User: The target is a GIY-YIG domain-containing protein from Ermolyevavirinae.

Target sequence: MKLTHIIEQADKHGDFYLYYRKHTGKGTTYLVGTTDFDNKYIQAKHASGKAGVRANLSLESAQAEAASENGILVFSWTNDKFRLIHAQDVRRMSPLAAELRNGRNR

Starting minibinder: MSISEMSVDELWNEFQRLDKIVERLAEKIDNEDDPVRKAQYEEYQEELVAQAVDYFVEYMRRVNQ

Structure prediction before any mutation:
């Protein structure tokens, strides 16, 4: 799937799930996540330095670094941390059935 | 039983149950050499993922209220 399409769909959906190939090439998995980082919870996780992006690296710079590798940076609600997903590994991206309203009401 | 009738604990337990099955299917898919059977397992895994996501989303909605 093209990176530009994945970014566009992520922005459109707000919250979404991904079905994707594991980085190790050992089968497929999923996550529930968002790219809308303007959220107090996500900002606190970033500031902790323990969520997969160093606290001293801005999320804007982290997104640019991900894009340079043909990837999208997402915050995973299911894993409670940031994940880098490469566009070529994405099998499906789907909106949530509007049930994760709290993730968008910040 | 519909999701609206489930308790917070039931939602979490069903999510966890399906999440573990999805993980075990990932190993089975990885070890499957027959492309037709592999595709069938992937289709089934995706169906389970959709169900697990529905439980997880409602769980999160309730705990964030």
């Amino acid at each position: 799937m093209k990176l530009t399409h994945i970014i566009e769909q992520a922005d459109k959906h707000g919250d979404f799930y991904l079905y994707y190939r594991k980085h190790t090439g050992k089968g497929t998995t999923y996550l529930v996540g968002t790219t809308d980082f303007d959220n107090k919870y996500i900002q606190a996780k970033h500031a902790s330095g323990k969520a997969g992006v160093r606290a001293n690296l801005s999320l804007e710079s982290a997104q640019a670094e991900a894009a340079s590798e043909n990837g999208i940076l997402v915050f995973s609600w299911t894993n409670d941390k940031f994940r880098l997903i490469h566009a070529q590994d994405v099998r499906r991206m789907s909106p949530l059935a509007a049930e994760l309203r709290n993730g968008r009401n910040r | 039983m519909s999701i609206s009738e489930m308790s917070v604990d039931e939602l979490w337990n069903e999510f966890q149950r399906l999440d573990k099955i999805v993980e075990r299917l990932a190993e089975k898919i990885d070890n499957e050499d027959d492309p037709v059977r592999k595709a069938q397992y992937e289709e089934y895994q995706e169906e389970l993922v959709a169900q697990a996501v529905d439980y997880f989303v409602e769980y999160m909605r309730r705990v964030n209220q």

Reply: All structures and binding outcomes here are predictions, untested by experiment.

User: What do V8->T, E46->L and V57->R do to the starting binder?

Reply: They make it a far poorer predicted binder. Originally, binder E46 lies against target Y19 and forms a salt bridge with target R92, binder V57 touches target L96, and binder V8 has no stable contact. Leucine cannot keep that bridge, but the candidate has no reliable pose to show which mutation matters.

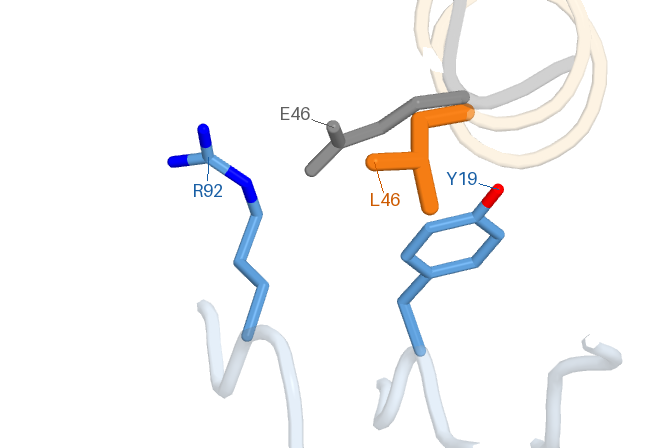
E46->L near target Y19 and R92, overlaid on the earlier pose, with the old side chain gray, the new one orange and target residues blue. In every panel, a dashed line is a polar contact in that particular model; the discussion ignores those that don't recur across predictions.

User: What about E42->L, Q45->D, F56->Q and M60->L?

Reply: This candidate is a much poorer predicted binder than the start. It cannot be placed with confidence. Binder E42 loses the charge that pairs with target R91, and Q45 the amide that hydrogen-bonds to target Y19 and T28. Glutamine may also be too polar for F56's patch on target V32, W77 and T78, while binder residue 60 gets shorter beside target L100.

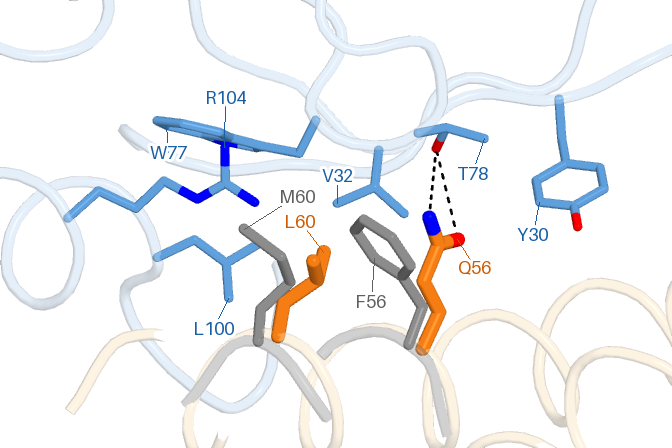
F56->Q and M60->L with target V32, W77, T78 and L100.

User: And D30->T, A50->Y, V53->A and R61->N?

Reply: The result is a far poorer predicted binder. In the start, binder V53 nestles among target Y17, Y30 and V32, binder D30 meets target K26, and the other positions make little contact. Alanine may underfill the valine's site, though no dependable pose emerges to check this.

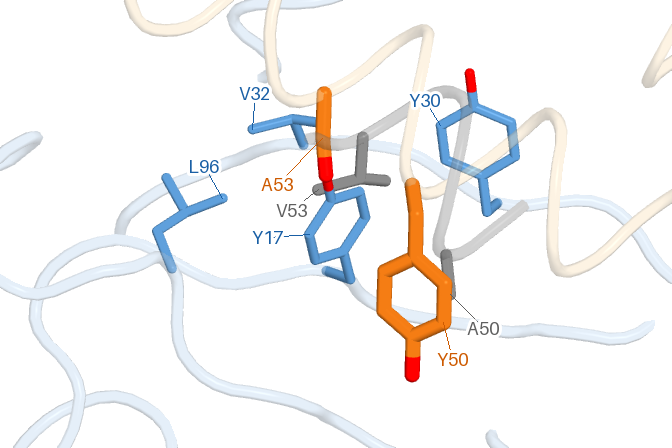
V53->A and A50->Y with target Y17, Y30 and V32.

User: How do F15->Q, E42->D and V53->N fare?

Reply: They give a much poorer predicted binder. Polar amides replace the hydrophobic binder side chains F15 and V53 beside target Y30, and the acid facing target R91 shortens. Lost hydrophobic contact is a plausible cause, but the new binding geometry is uncertain.

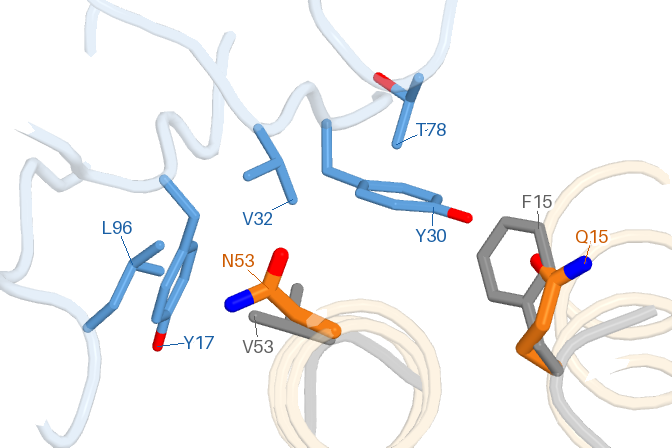
V53->N and F15->Q, overlaid on the earlier pose, with target Y17, Y30, V32 and T78.

User: What happens with I21->E, E47->Q, Q51->E and V53->I?

Reply: That is a poorer predicted binder than the start. Binder I53 keeps valine's partners, target Y17, Y30 and V32, and the other mutated positions have no stable contact before or after. However, binder F15 loses target Y30 and binder V49 loses target Y19, so the extra bulk may shift the fit.

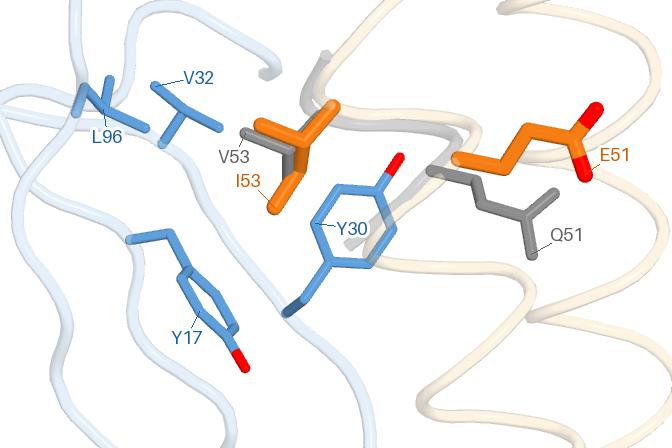
V53->I and Q51->E with target Y17, Y30 and V32.

User: Suppose the mutations are F15->W, Q45->H, E46->L and R61->H.

Reply: Together they yield a far poorer predicted binder. They alter the binder's ring against target Y30, replace its amide bonded to target Y19 and T28, and remove its acid paired with target R92. Binder R61 has no steady partner to lose. Without a trustworthy pose, no single mutation can be blamed.

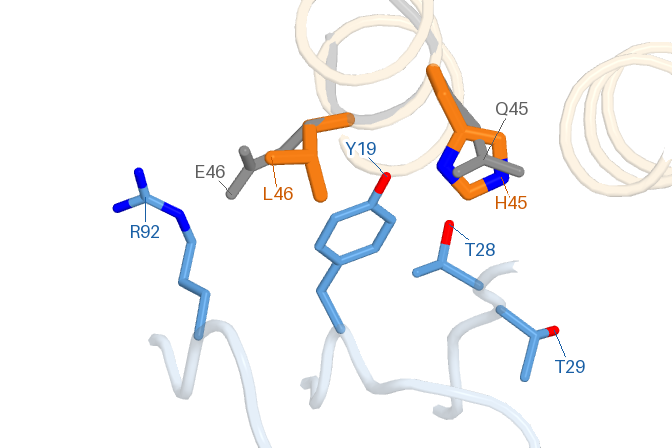
Q45->H and E46->L, overlaid on the earlier pose, with target Y19, T28 and R92.

User: What of I29->L, F56->M and V57->W?

Reply: A much poorer predicted binder results. Binder I29 only grazes target T28, whereas F56 covers target V32, W77 and T78, and V57 meets target L96. Losing one ring and adding a larger one next door may spoil this hydrophobic fit, although the new contacts are unresolved.

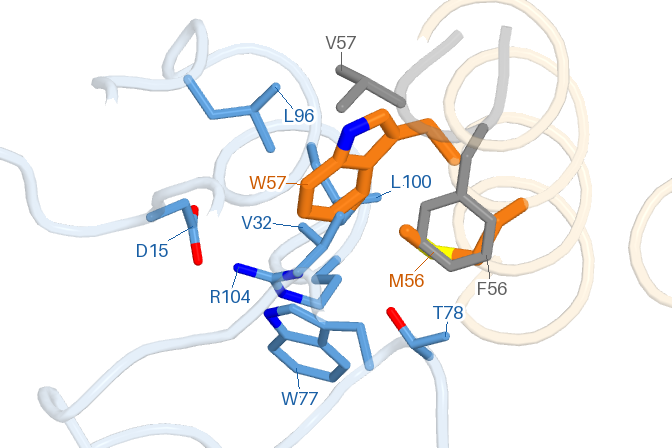
V57->W and F56->M with target V32, W77, T78 and L96.

User: How about L25->I, E47->Q and V53->I?

Reply: Compared with the start, it is a poorer predicted binder. Binder positions 25 and 47 stay off the interface and I53 keeps valine's partners, yet binder F15 and V49 again lose target Y30 and Y19, respectively. Isoleucine is the likelier cause, though both candidates with these losses also share E47->Q.

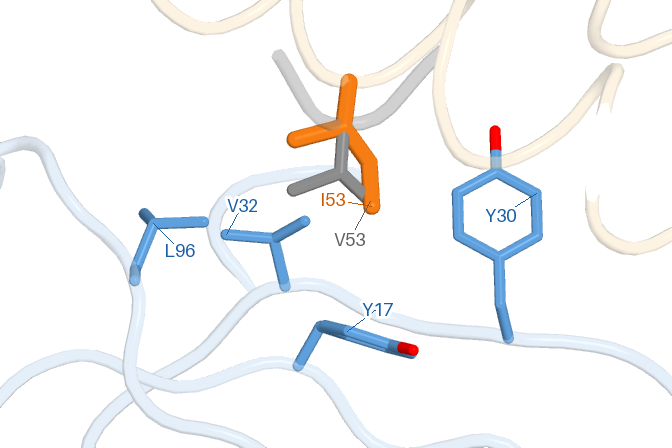
V53->I with target Y17, Y30, V32 and L96.

User: What comes of D19->S, E42->W, A52->I and V57->W?

Reply: This one is a far poorer predicted binder. It gives up the binder aspartate that hydrogen-bonds to target Y30 and the glutamate paired with target R91, while adding bulk near target Y30 and L96. Lost polar contacts or crowding could explain why no convincing pose appears.

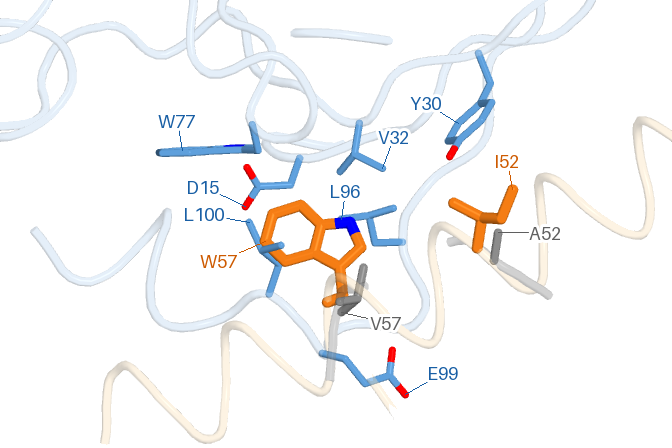
V57->W and A52->I, overlaid on the earlier pose, with target Y30, V32, W77 and L96.

User: And A26->G, D30->N, Q45->Y and V49->T?

Reply: These also produce a much poorer predicted binder. In the start, binder V49 sits among target Y17, Y19 and Y30, Q45 bonds to target Y19 and T28, and A26 and D30 lie by the target loop around K26 and G27. The new placement is uncertain, but threonine may be too polar among those rings, and glycine may loosen the first helix.

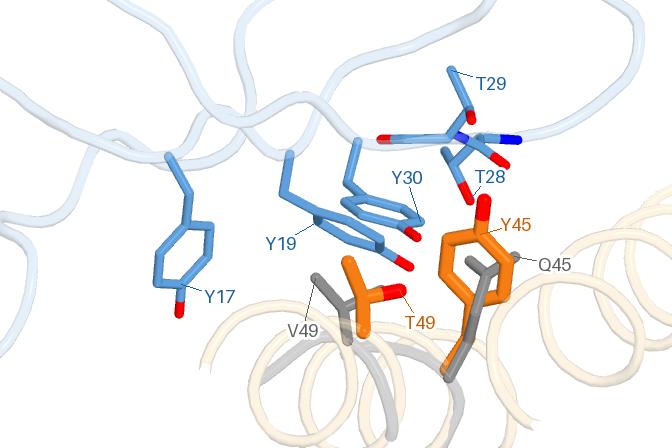
Q45->Y and V49->T, overlaid on the earlier pose, with target Y17, Y19, T28 and Y30.

User: What do E46->F, A50->E and V57->A do?

Reply: They make a better predicted binder, which becomes the best design so far, with all three carried forward. On the binder's second helix, F46 gives up the salt bridge but still lies against target Y19 and R92, and now reaches target Y17. Binder E50 hydrogen-bonds to that same tyrosine, which alanine only brushes. Binder A57 loses target L96 and just grazes target L100. Fuller engagement of target Y17, through a ring and a hydrogen-bond acceptor, probably outweighs the losses, though no mutation is tested alone.

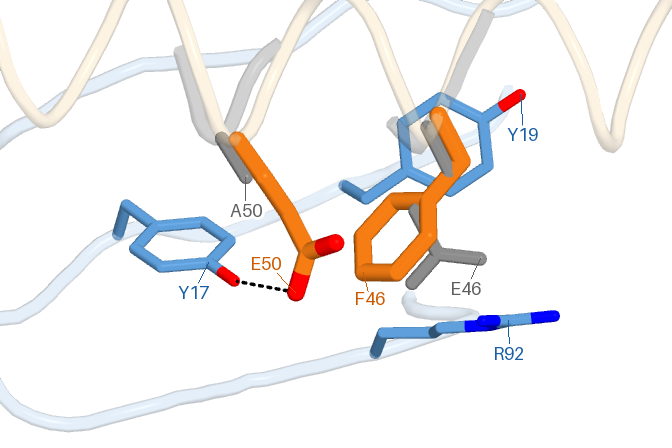
E46->F and A50->E with target Y17, Y19 and R92.

User: From that design, what about Q45->S, F46->L and E50->K?

Reply: The candidate is a far poorer predicted binder. It has no reliable pose. Serine may be too short to reach target Y19 and T28, leucine lacks the ring that lies against target Y17, Y19 and R92, and lysine cannot accept a hydrogen bond from target Y17 as glutamate can.

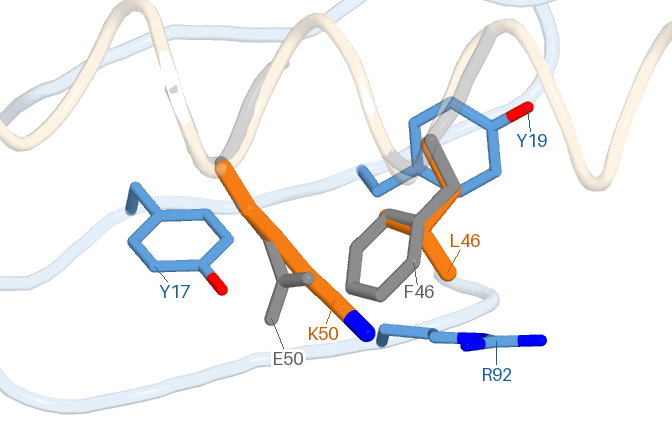
F46->L and E50->K, overlaid on the earlier pose, with target Y17, Y19 and R92.

User: How do E42->D, E50->Q, F56->L and N64->D compare?

Reply: Against the best design so far, this is a much poorer predicted binder. Binder D42 keeps the salt bridge to target R91, and D64 trades contact with target G103 and R104 for a backbone hydrogen bond to the latter. The likelier damage lies elsewhere: binder Q50 loses the hydrogen bond to target Y17, L56 holds target V32 but not W77 or T78, and binder V53 slips off target V32.

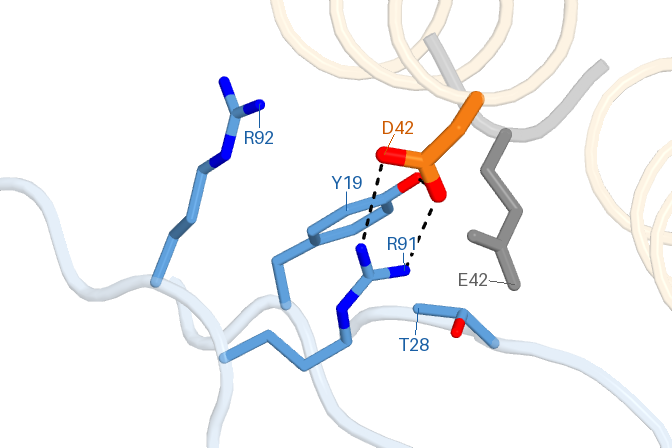
E42->D with target Y19, T28, R91 and R92.

User: What happens with F15->W, E42->Y and R61->V?

Reply: They give a far poorer predicted binder. Beforehand, binder F15 touches target Y30 and T78, E42 pairs with target R91, and R61 skims target A98. Tyrosine cannot supply that salt bridge, but with the new pose in doubt, the contacts do not settle the cause.

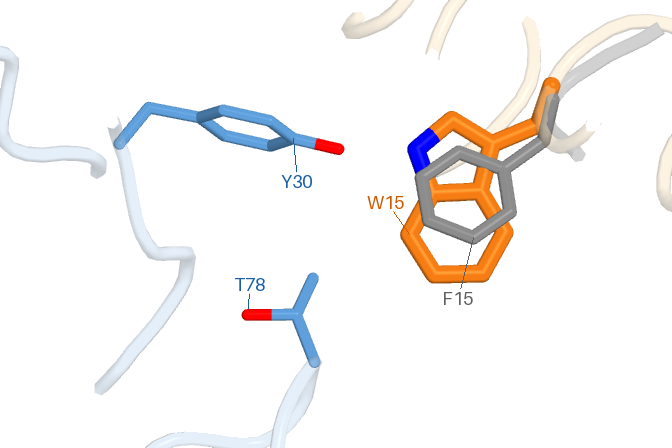
F15->W, overlaid on the earlier pose, with target Y30 and T78.

User: And F15->G, E42->D and V49->F?

Reply: That combination is a much poorer predicted binder. No dependable placement emerges. Glycine removes the binder ring beside target Y30 and T78, and phenylalanine may overfill valine's place among target Y17, Y19 and Y30. Binder D42 can reach target R91, as an earlier candidate shows, though that does not prove it harmless.

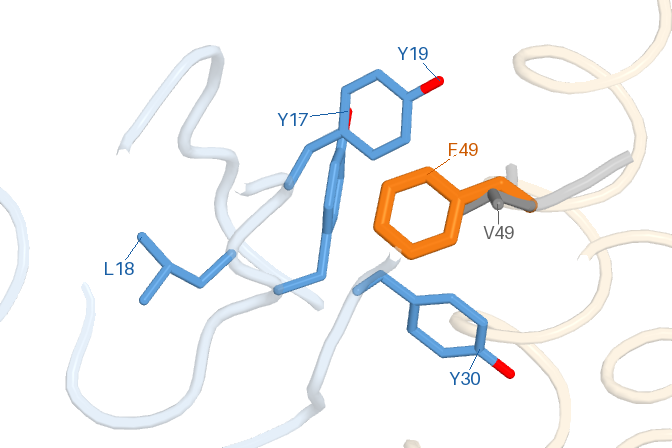
V49->F with target Y17, Y19 and Y30.

User: What about D30->N, Q45->M and F46->S?

Reply: The outcome is a far poorer predicted binder. The binder loses an acid near target K26, the amide bonded to target Y19 and T28, and the ring against target Y17, Y19 and R92. Weakening neighbouring contacts around target Y19 may be why it has no clear pose.

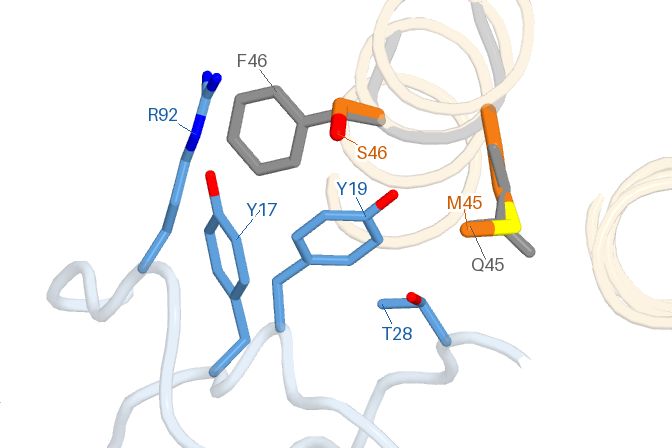
Q45->M and F46->S, overlaid on the earlier pose, with target Y17, Y19, T28 and R92.

User: Suppose the mutations are I21->E, F46->E, E50->A and V53->I.

Reply: Then it is a much poorer predicted binder. Binder E46 regains the salt bridge with target R92, but neither it nor A50 holds target Y17, suggesting that this tyrosine matters more than the bridge. Binder E21 stays off the interface. I53 keeps its partners while binder V49 loses target Y19, as in the other candidates with V53->I.

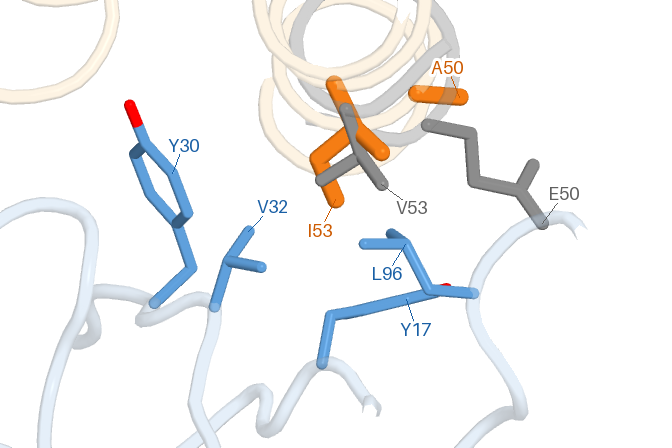
V53->I and E50->A with target Y17, Y30 and V32.

User: How do F15->W, Q45->H, D54->A and V63->K fare?

Reply: This candidate is a better predicted binder, and all four mutations pass into the best design so far. Binder W15 keeps contact with target T78 and hydrogen-bonds to target Y30, which phenylalanine only leans on. Binder H45 keeps the hydrogen bond and close contact with target Y19, and rests against target T28 instead of bonding to its backbone. Binder E42 loses its backbone hydrogen bond with target Y19, and binder positions 54 and 63 have no stable contact either way.

Rings that can also hydrogen-bond plausibly suit these tyrosines. Yet W15 and H45 also occur in a far poorer candidate, alongside E46->L and R61->H, so their value seems to depend on context.

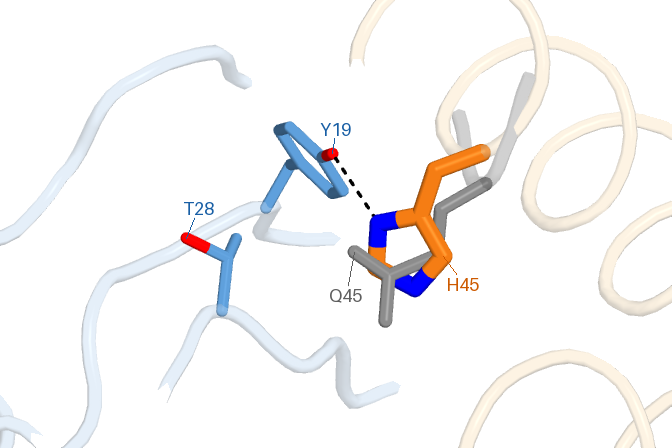
Q45->H with target Y19 and T28.

User: From there, what do E42->Q, H45->M and R61->I do?

Reply: They leave a far poorer predicted binder. Binder Q42 loses the salt bridge to target R91. M45 still touches target Y19 but loses that hydrogen bond and the contact with target T28, and I61 only skims target A98, where arginine rests against it. Binder D30 gains a hydrogen bond to the backbone of target G27 and A57 reaches target L96, apparently without making up the difference.

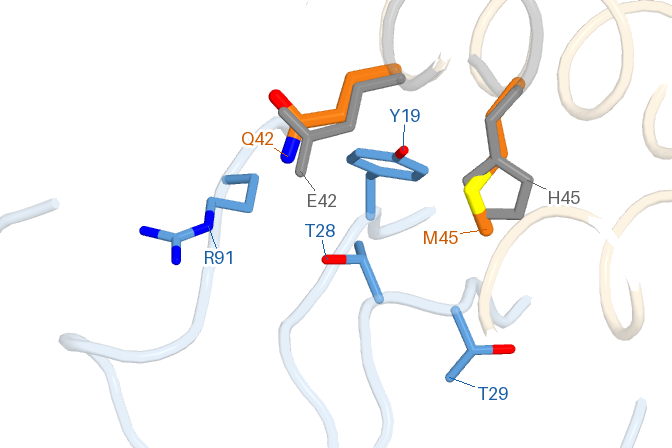
H45->M and E42->Q with target Y19, T28 and R91.

User: Which design is best overall, and what does this target want from a binder?

Reply: The best predicted binder carries F15->W, Q45->H, E46->F, A50->E, D54->A, V57->A and V63->K, and its interface is modelled with confidence.

Its sequence: MSISEMSVDELWNEWQRLDKIVERLAEKIDNEDDPVRKAQYEEYHFELVEQAVAYFAEYMRRKNQ

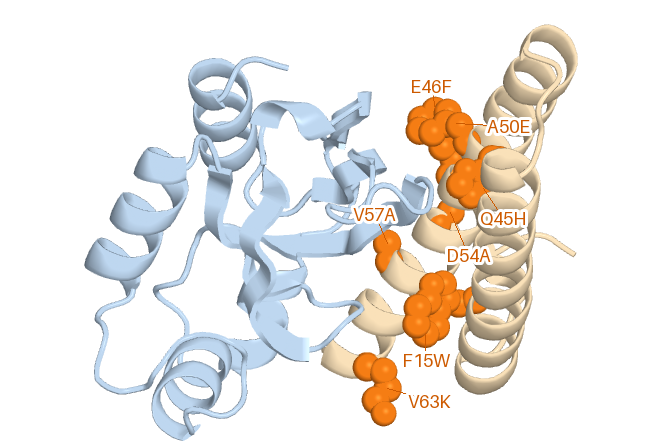
The final complex, with the target pale blue, the binder pale orange and side chains that differ from the start as orange spheres.

The predictions favor a binder whose second helix covers target Y17, Y19 and Y30, with compact valines at 49 and 53 and an aromatic ring at 46. Around these they favor a hydrogen-bond partner for each tyrosine: binder E50 for target Y17, H45 for target Y19, and W15 and D19, on the first helix, for target Y30. At one end, binder E42 and E43 form salt bridges with target R91 and R92. At the other, large hydrophobic side chains fit, with binder F56 against target V32, W77 and T78, and M60 against target W77 and L100.

They disfavor candidates that enlarge the central valines or make them polar, shrink binder residue 53, remove the acid at 42, put methionine at 45, drop the ring at 46 or 56, or place a bulky residue at 57. Because every candidate combines mutations, each of these preferences remains an inference.